Nanobody variants against the HicA toxin

The target is HicA, the toxin of an Actinomycetes toxin-antitoxin system.

Target sequence: MGQPHLSSHHRRTLQKILDHPVSHNIEWHDVLSLLAEVGTVDERHDGKIRLAIGSASEVIEIPVTKDLDTETVVQLRRILTQAGYGKS

Starting nanobody, numbered sequentially: EVKLVESGGGLVQPGGSLRLSCAASGFTGRYLITGWYRQTPGKQRDLVADIFSSGGINYGDSVKGRFTISRDNTKNTVYLQMNSLKPEDTAVYYCARFDIENNKLRLYWGQGTQVTVSS

The two are predicted to dock like this:
């Protein structure tokens, strides 16, 4: 198992990210709470954020809406899976 | 010491208005998102309204058209104007701020302010 222990709230958010098809009801405030637990972020001067989880990293757009768009969900799924999340 | 201090809560009749304020002090990082969430007993905290550093503003579905979030960067203060209040708006309202500090996302919460809407 390579996953850290997550709260039930964070596990629900993780599951929403991992679910297929991509959900329209994944909110940034929940995602940022999860990301604070599992990774590091850095705000770039161009308005994007660099997200690192374990050895994986992605650059994503600064959120402008409460819900994640499909591209961002796919990016998060990829980096979380690469970091060992999604097996339990 | 970093702080978020909410004010403006209280008891109000249905149809009334309240204005919440959240004063931020002591922060050295740069915010990513700041705004308001609310919680009723036994439920998760729900988004009420937030402002992203990019300028985006979001509202929860149940408050759109009734609530307005705004900010005053010179005072490091975020406001929530709540109009046409309903009994279902009764909750503890929390100010929250997501900051980036030393390559770490930090989530800060205020202590909460009670809003009660009752006839």
């Amino acid at each position: 198992m390579g996953q850290p222990h997550l709260s039930s709230h964070h596990r629900r958010t993780l599951q929403k990210i991992l679910d297929h098809p991509v959900s329209h009801n994944i909110e940034w405030h929940d995602v940022l709470s999860l990301l604070a637990e599992v990774g590091t972020v850095d705000e770039r001067h161009d308005g994007k954020i660099r997200l690192a989880i374990g050895s994986a990293s992605e650059v994503i757009e600064i959120p402008v809406t409460k819900d994640l768009d499909t591209e961002t969900v796919v990016q998060l799924r990829r980096i979380l899976t690469q970091a060992g999340y999604g097996k339990s | 010491e970093v702080k978020l201090v909410e004010s403006g809560g209280g008891l109000v009749q249905p149809g009334g208005s309240l204005r919440l304020s959240c004063a931020a002090s002591g922060f050295t990082g740069r915010y990513l998102i700041t705004g308001w969430y609310r919680q009723t007993p036994g439920k998760q905290r729900d988004l009420v309204a937030d402002i992203f550093s990019s300028g985006g503003i979001n509202y929860g579905d149940s408050v759109k058209g009734r609530f307005t979030i705004s900010r005053d960067n010179t005072k490091n203060t975020v406001y929530l104007q709540m109009n046409s209040l309903k009994p279902e708006d009764t909750a503890v309202y929390y100010c929250a701020r997501f900051d980036i500090e030393n390559n770490k996302l930090r989530l800060y919460w205020g202590q909460g302010t009670q809003v009660t809407v009752s006839s």

None of these binders has been made or assayed, and every structure and binding effect is a prediction.

What happens when the starting nanobody, the first parent, receives p.Ile33Asp in CDR1 and p.Phe52Gly in CDR2?

Result: The pair is predicted to be harmful, and the parent stays. Binder Ile33 touches target Leu32, while Phe52 lies against target Trp28 and the Pro63 to Thr65 loop. The variant cannot be placed reliably, plausibly because both mutations remove hydrophobic surface.

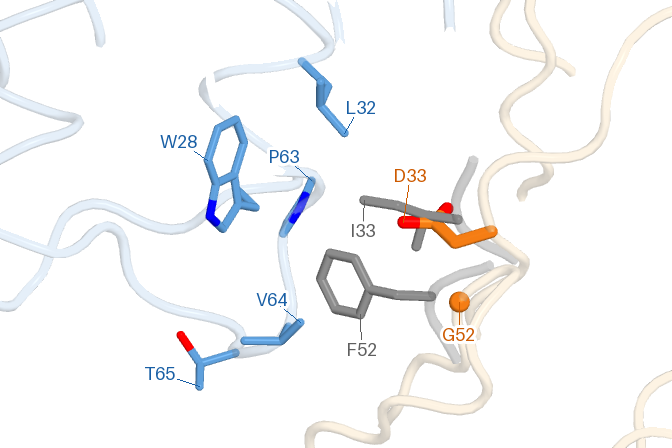
Mutations p.Ile33Asp and p.Phe52Gly overlaid on the parent's pose, with old side chains gray, new ones orange, and target Trp28, Leu32 and Pro63 to Thr65 blue. Dashes in these pictures mark polar contacts in a single prediction; the text counts only contacts that most of the models share.

What does p.Leu105Ile do in CDR3?

Result: It is predicted to stabilize the complex greatly, and this variant becomes the parent. Ile105 keeps leucine's contacts with target Leu32, Ala36 and Val41 and adds target Leu35, so branching nearer the backbone seems to suit this helix and strand. Binder Asn103 and Lys104 gain hydrogen bonds to the target backbone at Val41 and Ala36, respectively, and Phe98 reaches target Ser33.

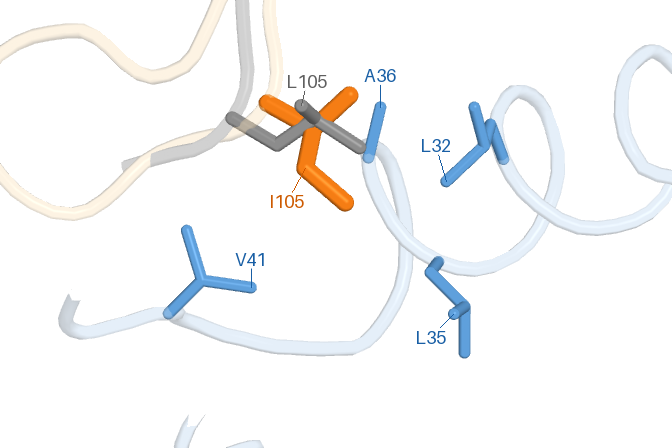
Mutation p.Leu105Ile among target Leu32, Leu35, Ala36 and Val41.

How does nearby p.Asn103Thr fare?

Result: It is predicted to be harmful and is dropped. Threonine preserves the backbone-to-backbone hydrogen bond with target Val41 but loses the one from the asparagine side chain, perhaps because its hydroxyl has less reach.

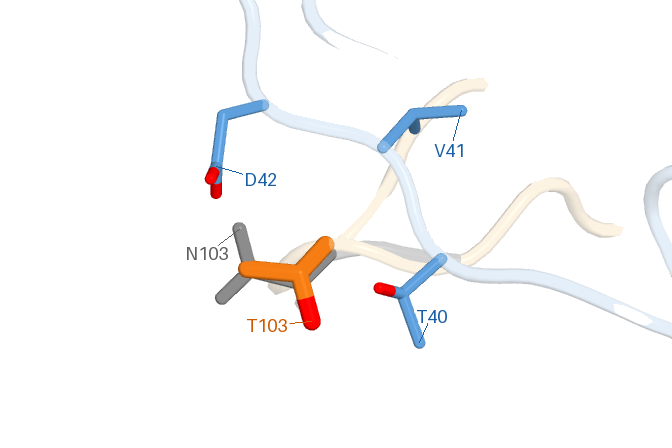
Mutation p.Asn103Thr beside target Thr40, Val41 and Asp42.

What if p.Asn58Glu accompanies p.Asn103Thr?

Result: Strong destabilization is predicted, so neither is kept. In the parent, CDR2's Asn58 rests against target Lys66, but the variant has no dependable binding pose. Since p.Asn103Thr alone costs less, glutamate probably adds harm, despite the positive charge nearby.

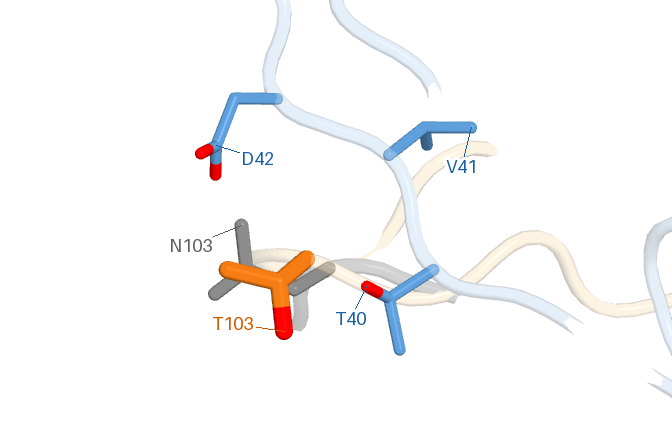
Mutation p.Asn103Thr from this pair, with target Thr40 to Asp42.

How about p.Asn103Ile with p.Ile105Leu?

Result: This variant is predicted to be very harmful and is set aside. Its placement is uncertain, but it undoes the favorable change at binder position 105, and Ile103 has no side-chain group that can hydrogen bond to target Val41.

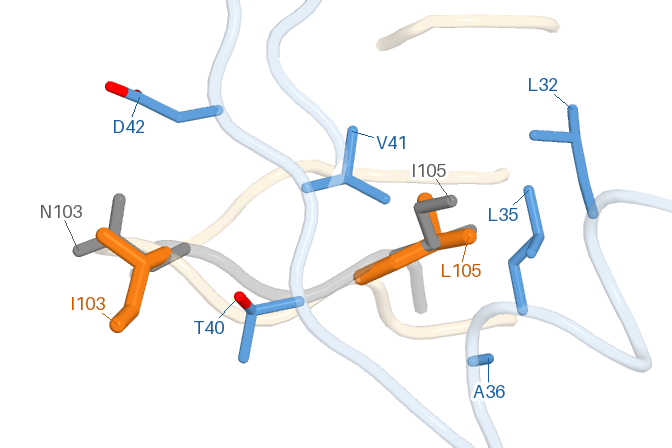
Mutations p.Asn103Ile and p.Ile105Leu near target Leu32, Leu35, Ala36 and Val41.

What comes of combining p.Leu32Phe, p.Ser54Tyr and p.Ile105Val?

Result: They are predicted to destabilize the complex severely, and the parent stands. Binder Leu32 meets the target's own Leu32, whereas Phe32 finds no steady partner. Tyr54 trades serine's hydrogen bond to the target Pro63 backbone for one to target Glu43, and the smaller Val105 misses target Leu35. New hydrogen bonds from binder Tyr31 apparently cannot compensate.

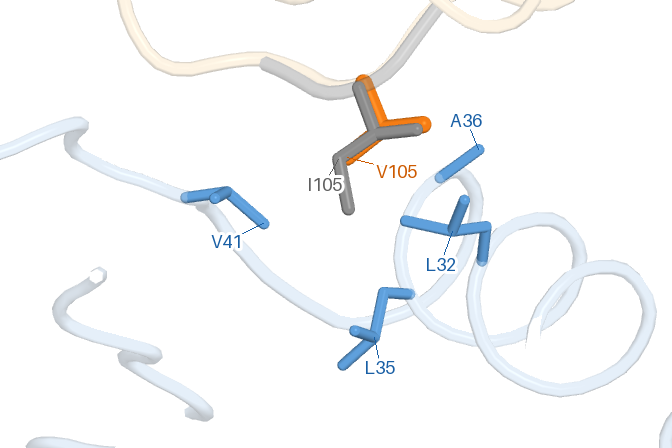
Mutation p.Ile105Val facing target Leu32, Leu35, Ala36 and Val41.

What do p.Phe52Ile, p.Ser54Thr and p.Asn58Thr do together in CDR2?

Result: They are predicted to be helpful, and all three enter the parent. Ile52 retains target Trp28 and Thr65 but gives up Pro63 and Val64. Thr54 keeps the hydrogen bond to target Pro63 and now also nestles against that residue, while Thr58 still meets target Lys66. Compact branched side chains may fit this loop better, though no mutation can be credited alone.

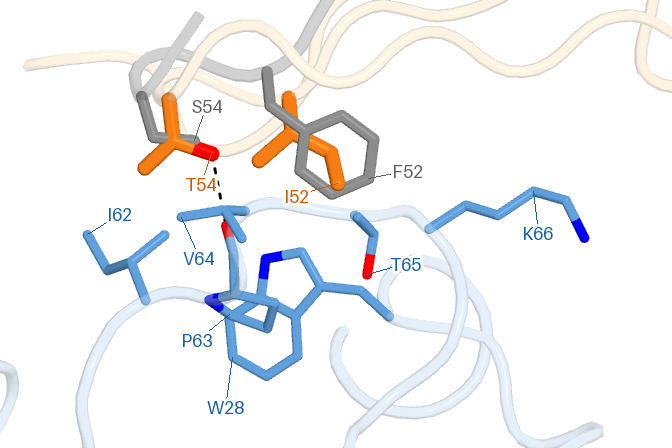
Mutations p.Phe52Ile and p.Ser54Thr against target Trp28 and Ile62 to Lys66.

What is the effect of p.Leu32Met?

Result: It is predicted to be very harmful and is not kept. Methionine leaves target Leu32 for target Ile49 and Ile62, and binder Asn103 loses side-chain hydrogen bonds to target Val41 and Asp42. Leucine's shape, beyond its hydrophobicity, appears to matter.

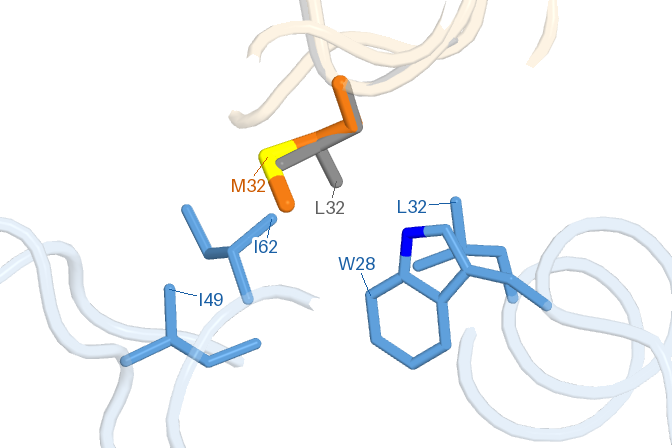
Mutation p.Leu32Met amid target Trp28, Leu32, Ile49 and Ile62.

How does p.Thr54Trp fare alongside p.Phe98Ile?

Result: The prediction is a much less stable complex, so the parent remains. Binder Thr54 sits against target Ile62 to Val64, and Phe98 covers target Leu32 and Ser33. No trustworthy pose emerges for the variant; tryptophan may crowd the loop, and isoleucine may cover the helix poorly.

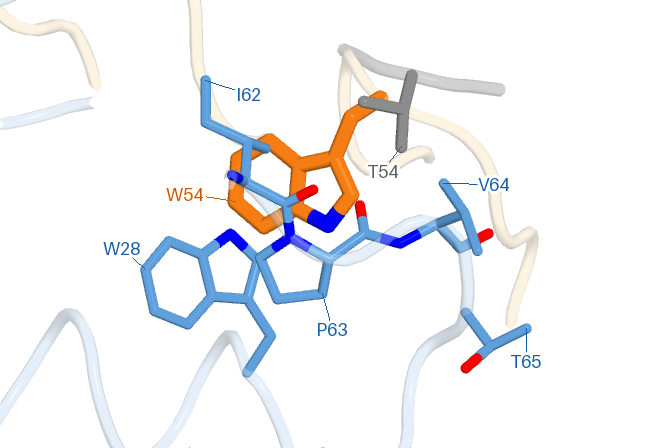
Mutation p.Thr54Trp overlaid on the parent's pose, near target Trp28 and Ile62 to Thr65.

What does p.Arg30His change in CDR1?

Result: It is predicted to be harmless but offers no clear gain, so Arg30 stays. Arginine forms a salt bridge with target Glu43, which histidine only grazes. That bridge therefore seems to contribute little.

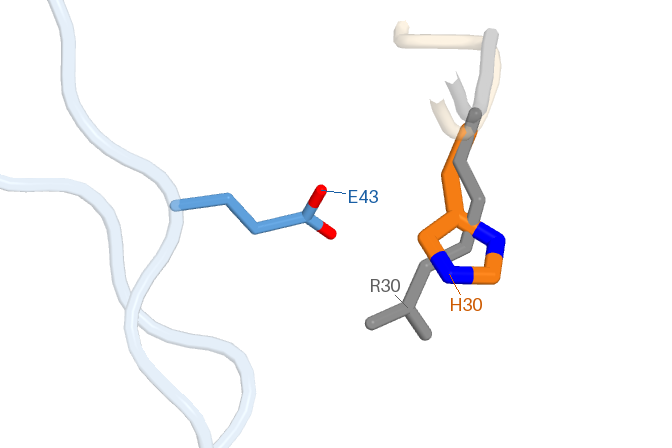
Mutation p.Arg30His next to target Glu43.

What about p.Arg30Thr, p.Ser53Asn and p.Phe98Leu?

Result: The trio is predicted to destabilize the complex greatly and is discarded. In the parent, Ser53 only brushes target Ile62, while Arg30 pairs with target Glu43 and Phe98 lies on the helix. Losing the aromatic ring is a plausible cause, but without a reliable pose the blame stays undivided.

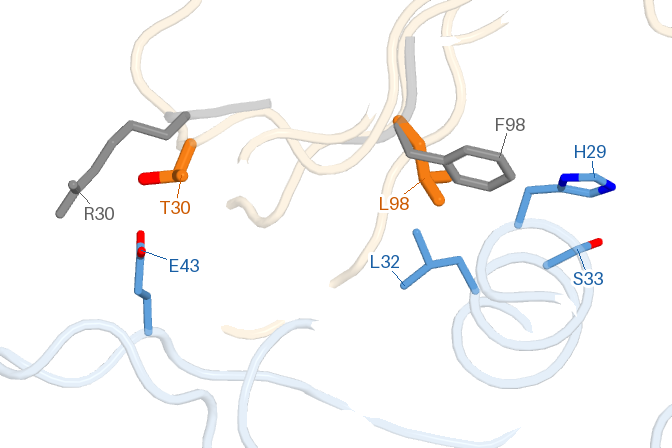
Mutations p.Arg30Thr and p.Phe98Leu overlaid on the parent's pose, with target His29, Leu32, Ser33 and Glu43.

What happens with p.Leu32Arg?

Result: This mutation is predicted to be very harmful, and leucine stays. The model no longer settles on a binding pose, likely because a long, charged side chain suits the nonpolar contact with target Leu32 poorly.

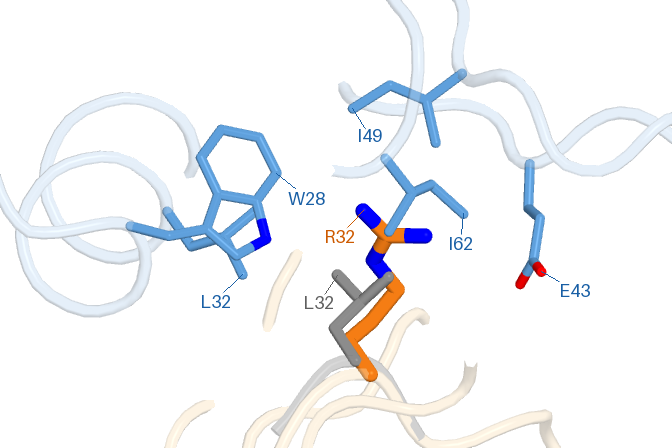
Mutation p.Leu32Arg near target Trp28, Leu32, Glu43, Ile49 and Ile62.

How do p.Leu32Ile, p.Ile52Phe and p.Asn103Gly combine?

Result: They are predicted to destabilize the complex and are not carried forward. Binder Ile32 still reaches target Leu32, but Phe52 favors the target loop and loses Trp28. Gly103 keeps only the backbone pairing with target Val41, and binder Lys104 loses its hydrogen bonds to target Ala36 and Gly39, suggesting a looser CDR3.

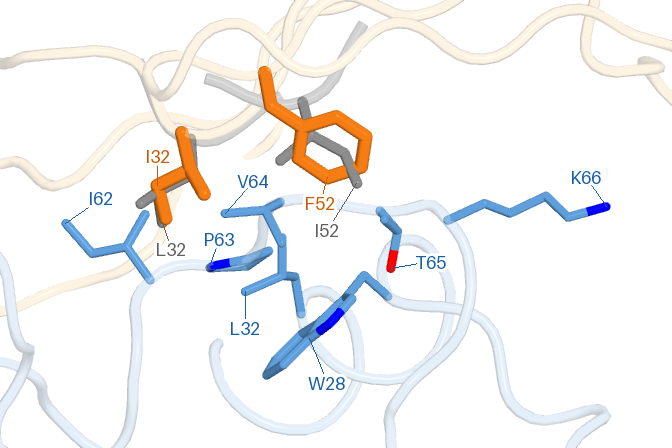
Mutations p.Leu32Ile and p.Ile52Phe with target Trp28, Leu32 and Ile62 to Lys66.

What follows from p.Gly56Glu and p.Phe98Gln?

Result: The pair is predicted to be very harmful, leaving the parent unchanged. Binder Gly56 only skims target Val64, and the variant's position cannot be resolved. Glutamate may not fit where glycine does, and polar glutamine is probably a poor substitute for the ring against target Leu32.

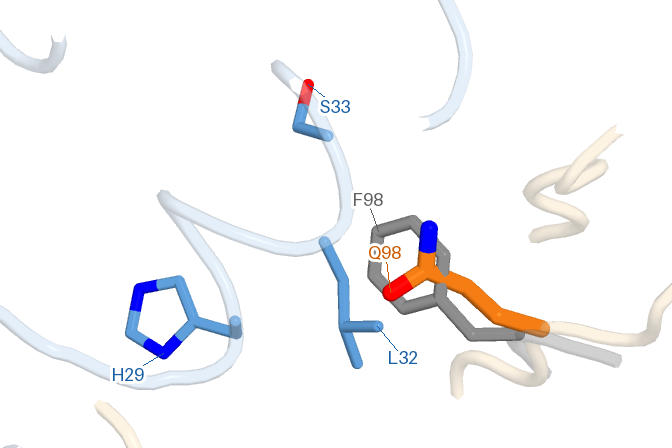
Mutation p.Phe98Gln beside target His29, Leu32 and Ser33.

What if the mutations are p.Ile33Tyr, p.Phe98Pro and p.Asn103Asp?

Result: Severe destabilization is predicted, and none is retained. The parent's Ile33 contacts target Trp28, His29 and Leu32, on the helix that binder Phe98 also covers. The variant lacks a credible pose. Tyrosine may be too bulky, proline may distort CDR3, and aspartate may repel target Asp42.

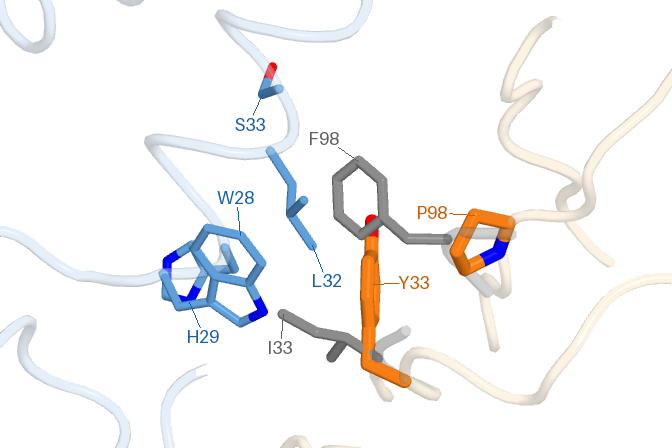
Mutations p.Ile33Tyr and p.Phe98Pro overlaid on the parent's pose, with target Trp28, His29, Leu32 and Ser33.

How does a variant with p.Ile33Asn, p.Ile52Phe and p.Asn103Ser compare?

Result: It is predicted to be very harmful and is dropped. Asn33 holds none of isoleucine's helix contacts, and Ser103 retains only the backbone pairing with target Val41. Phe52 keeps target Trp28 and exchanges target Thr65 for Leu32 and Pro63, which seemingly cannot offset those losses.

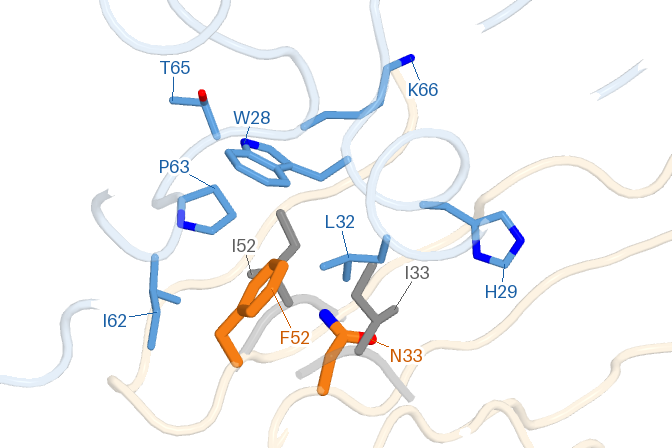
Mutations p.Ile33Asn and p.Ile52Phe near target Trp28, His29, Leu32, Pro63 and Thr65.

What about p.Ile52Phe with p.Thr54Asp?

Result: Together they are predicted to destabilize the complex strongly, so the parent stands. Phe52 touches the same target residues as isoleucine, but Asp54 loses threonine's packing and its hydrogen bond to target Pro63. Aspartate is the likelier culprit, since a carboxylate cannot donate to a backbone carbonyl. Binder Asn103 also loses its side-chain hydrogen bonds.

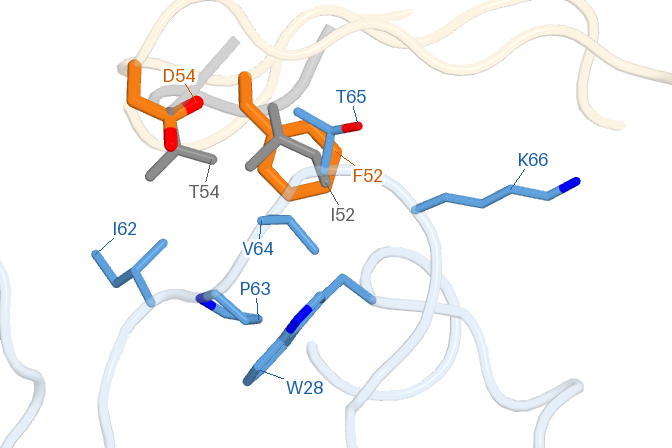
Mutations p.Ile52Phe and p.Thr54Asp along target Trp28 and Ile62 to Lys66.

What does p.Arg30Phe do?

Result: It is predicted to be harmful, and arginine remains. The salt bridge gives way to ring contacts with target Glu43 and Ile62. Because histidine loses that bridge harmlessly, the cost may come from setting a bulky nonpolar ring against the glutamate.

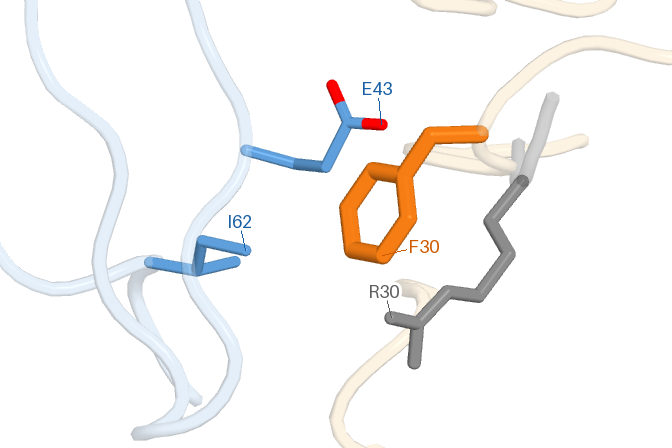
Mutation p.Arg30Phe beside target Glu43 and Ile62.

How do p.Thr58Asn and p.Asp99Ser fare?

Result: They are predicted to stabilize the complex, and both are kept. Binder residue 58 touches target Lys66 either way, and residue 99 has no steady target contact in either form, so direct contacts do not explain the gain. Binder Ile100 picks up target Glu43 and Ile105 regains target Leu32, which may reflect a small shift of CDR3.

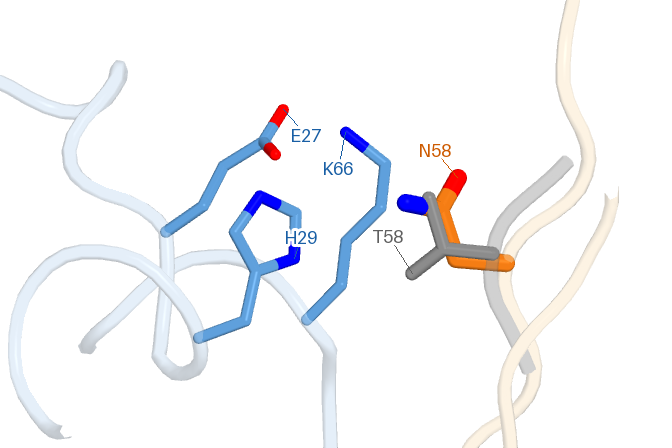
Mutation p.Thr58Asn with target Glu27, His29 and Lys66.

This variant is the best overall and is predicted to bind far better than the start. It carries p.Phe52Ile, p.Ser54Thr, p.Asp99Ser and p.Leu105Ile, with position 58 back to asparagine.

Final sequence: EVKLVESGGGLVQPGGSLRLSCAASGFTGRYLITGWYRQTPGKQRDLVADIISTGGINYGDSVKGRFTISRDNTKNTVYLQMNSLKPEDTAVYYCARFSIENNKIRLYWGQGTQVTVSS

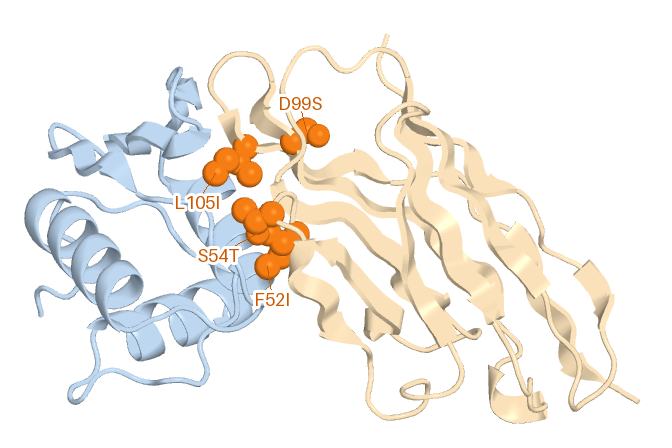
The final complex, with the target pale blue, the binder pale orange and side chains that differ from the start as orange spheres.

The predictions favor a closely fitted hydrophobic cluster around target Leu32, built from binder Leu32, Ile33, Phe98 and Ile105. Shape counts: isoleucine beats leucine at 105, and leucine beats methionine and arginine at 32. Support for Ile33 and Phe98 comes only from combined mutations.

On one flank, the favored binder has Asn103 hydrogen bonding to target Val41 and Asp42, with Lys104 bonding to the nearby target backbone. On the other, it sets Ile52 against target Trp28 and Thr65, a small hydrogen bond donor such as Thr54 by target Pro63, and neutral Asn58 against target Lys66. Binder position 30 accepts arginine or histidine better than phenylalanine. The predictions argue against charged or polar residues in the hydrophobic cluster, bulky or acidic ones at binder position 54, glutamate at 58, and replacing Asn103.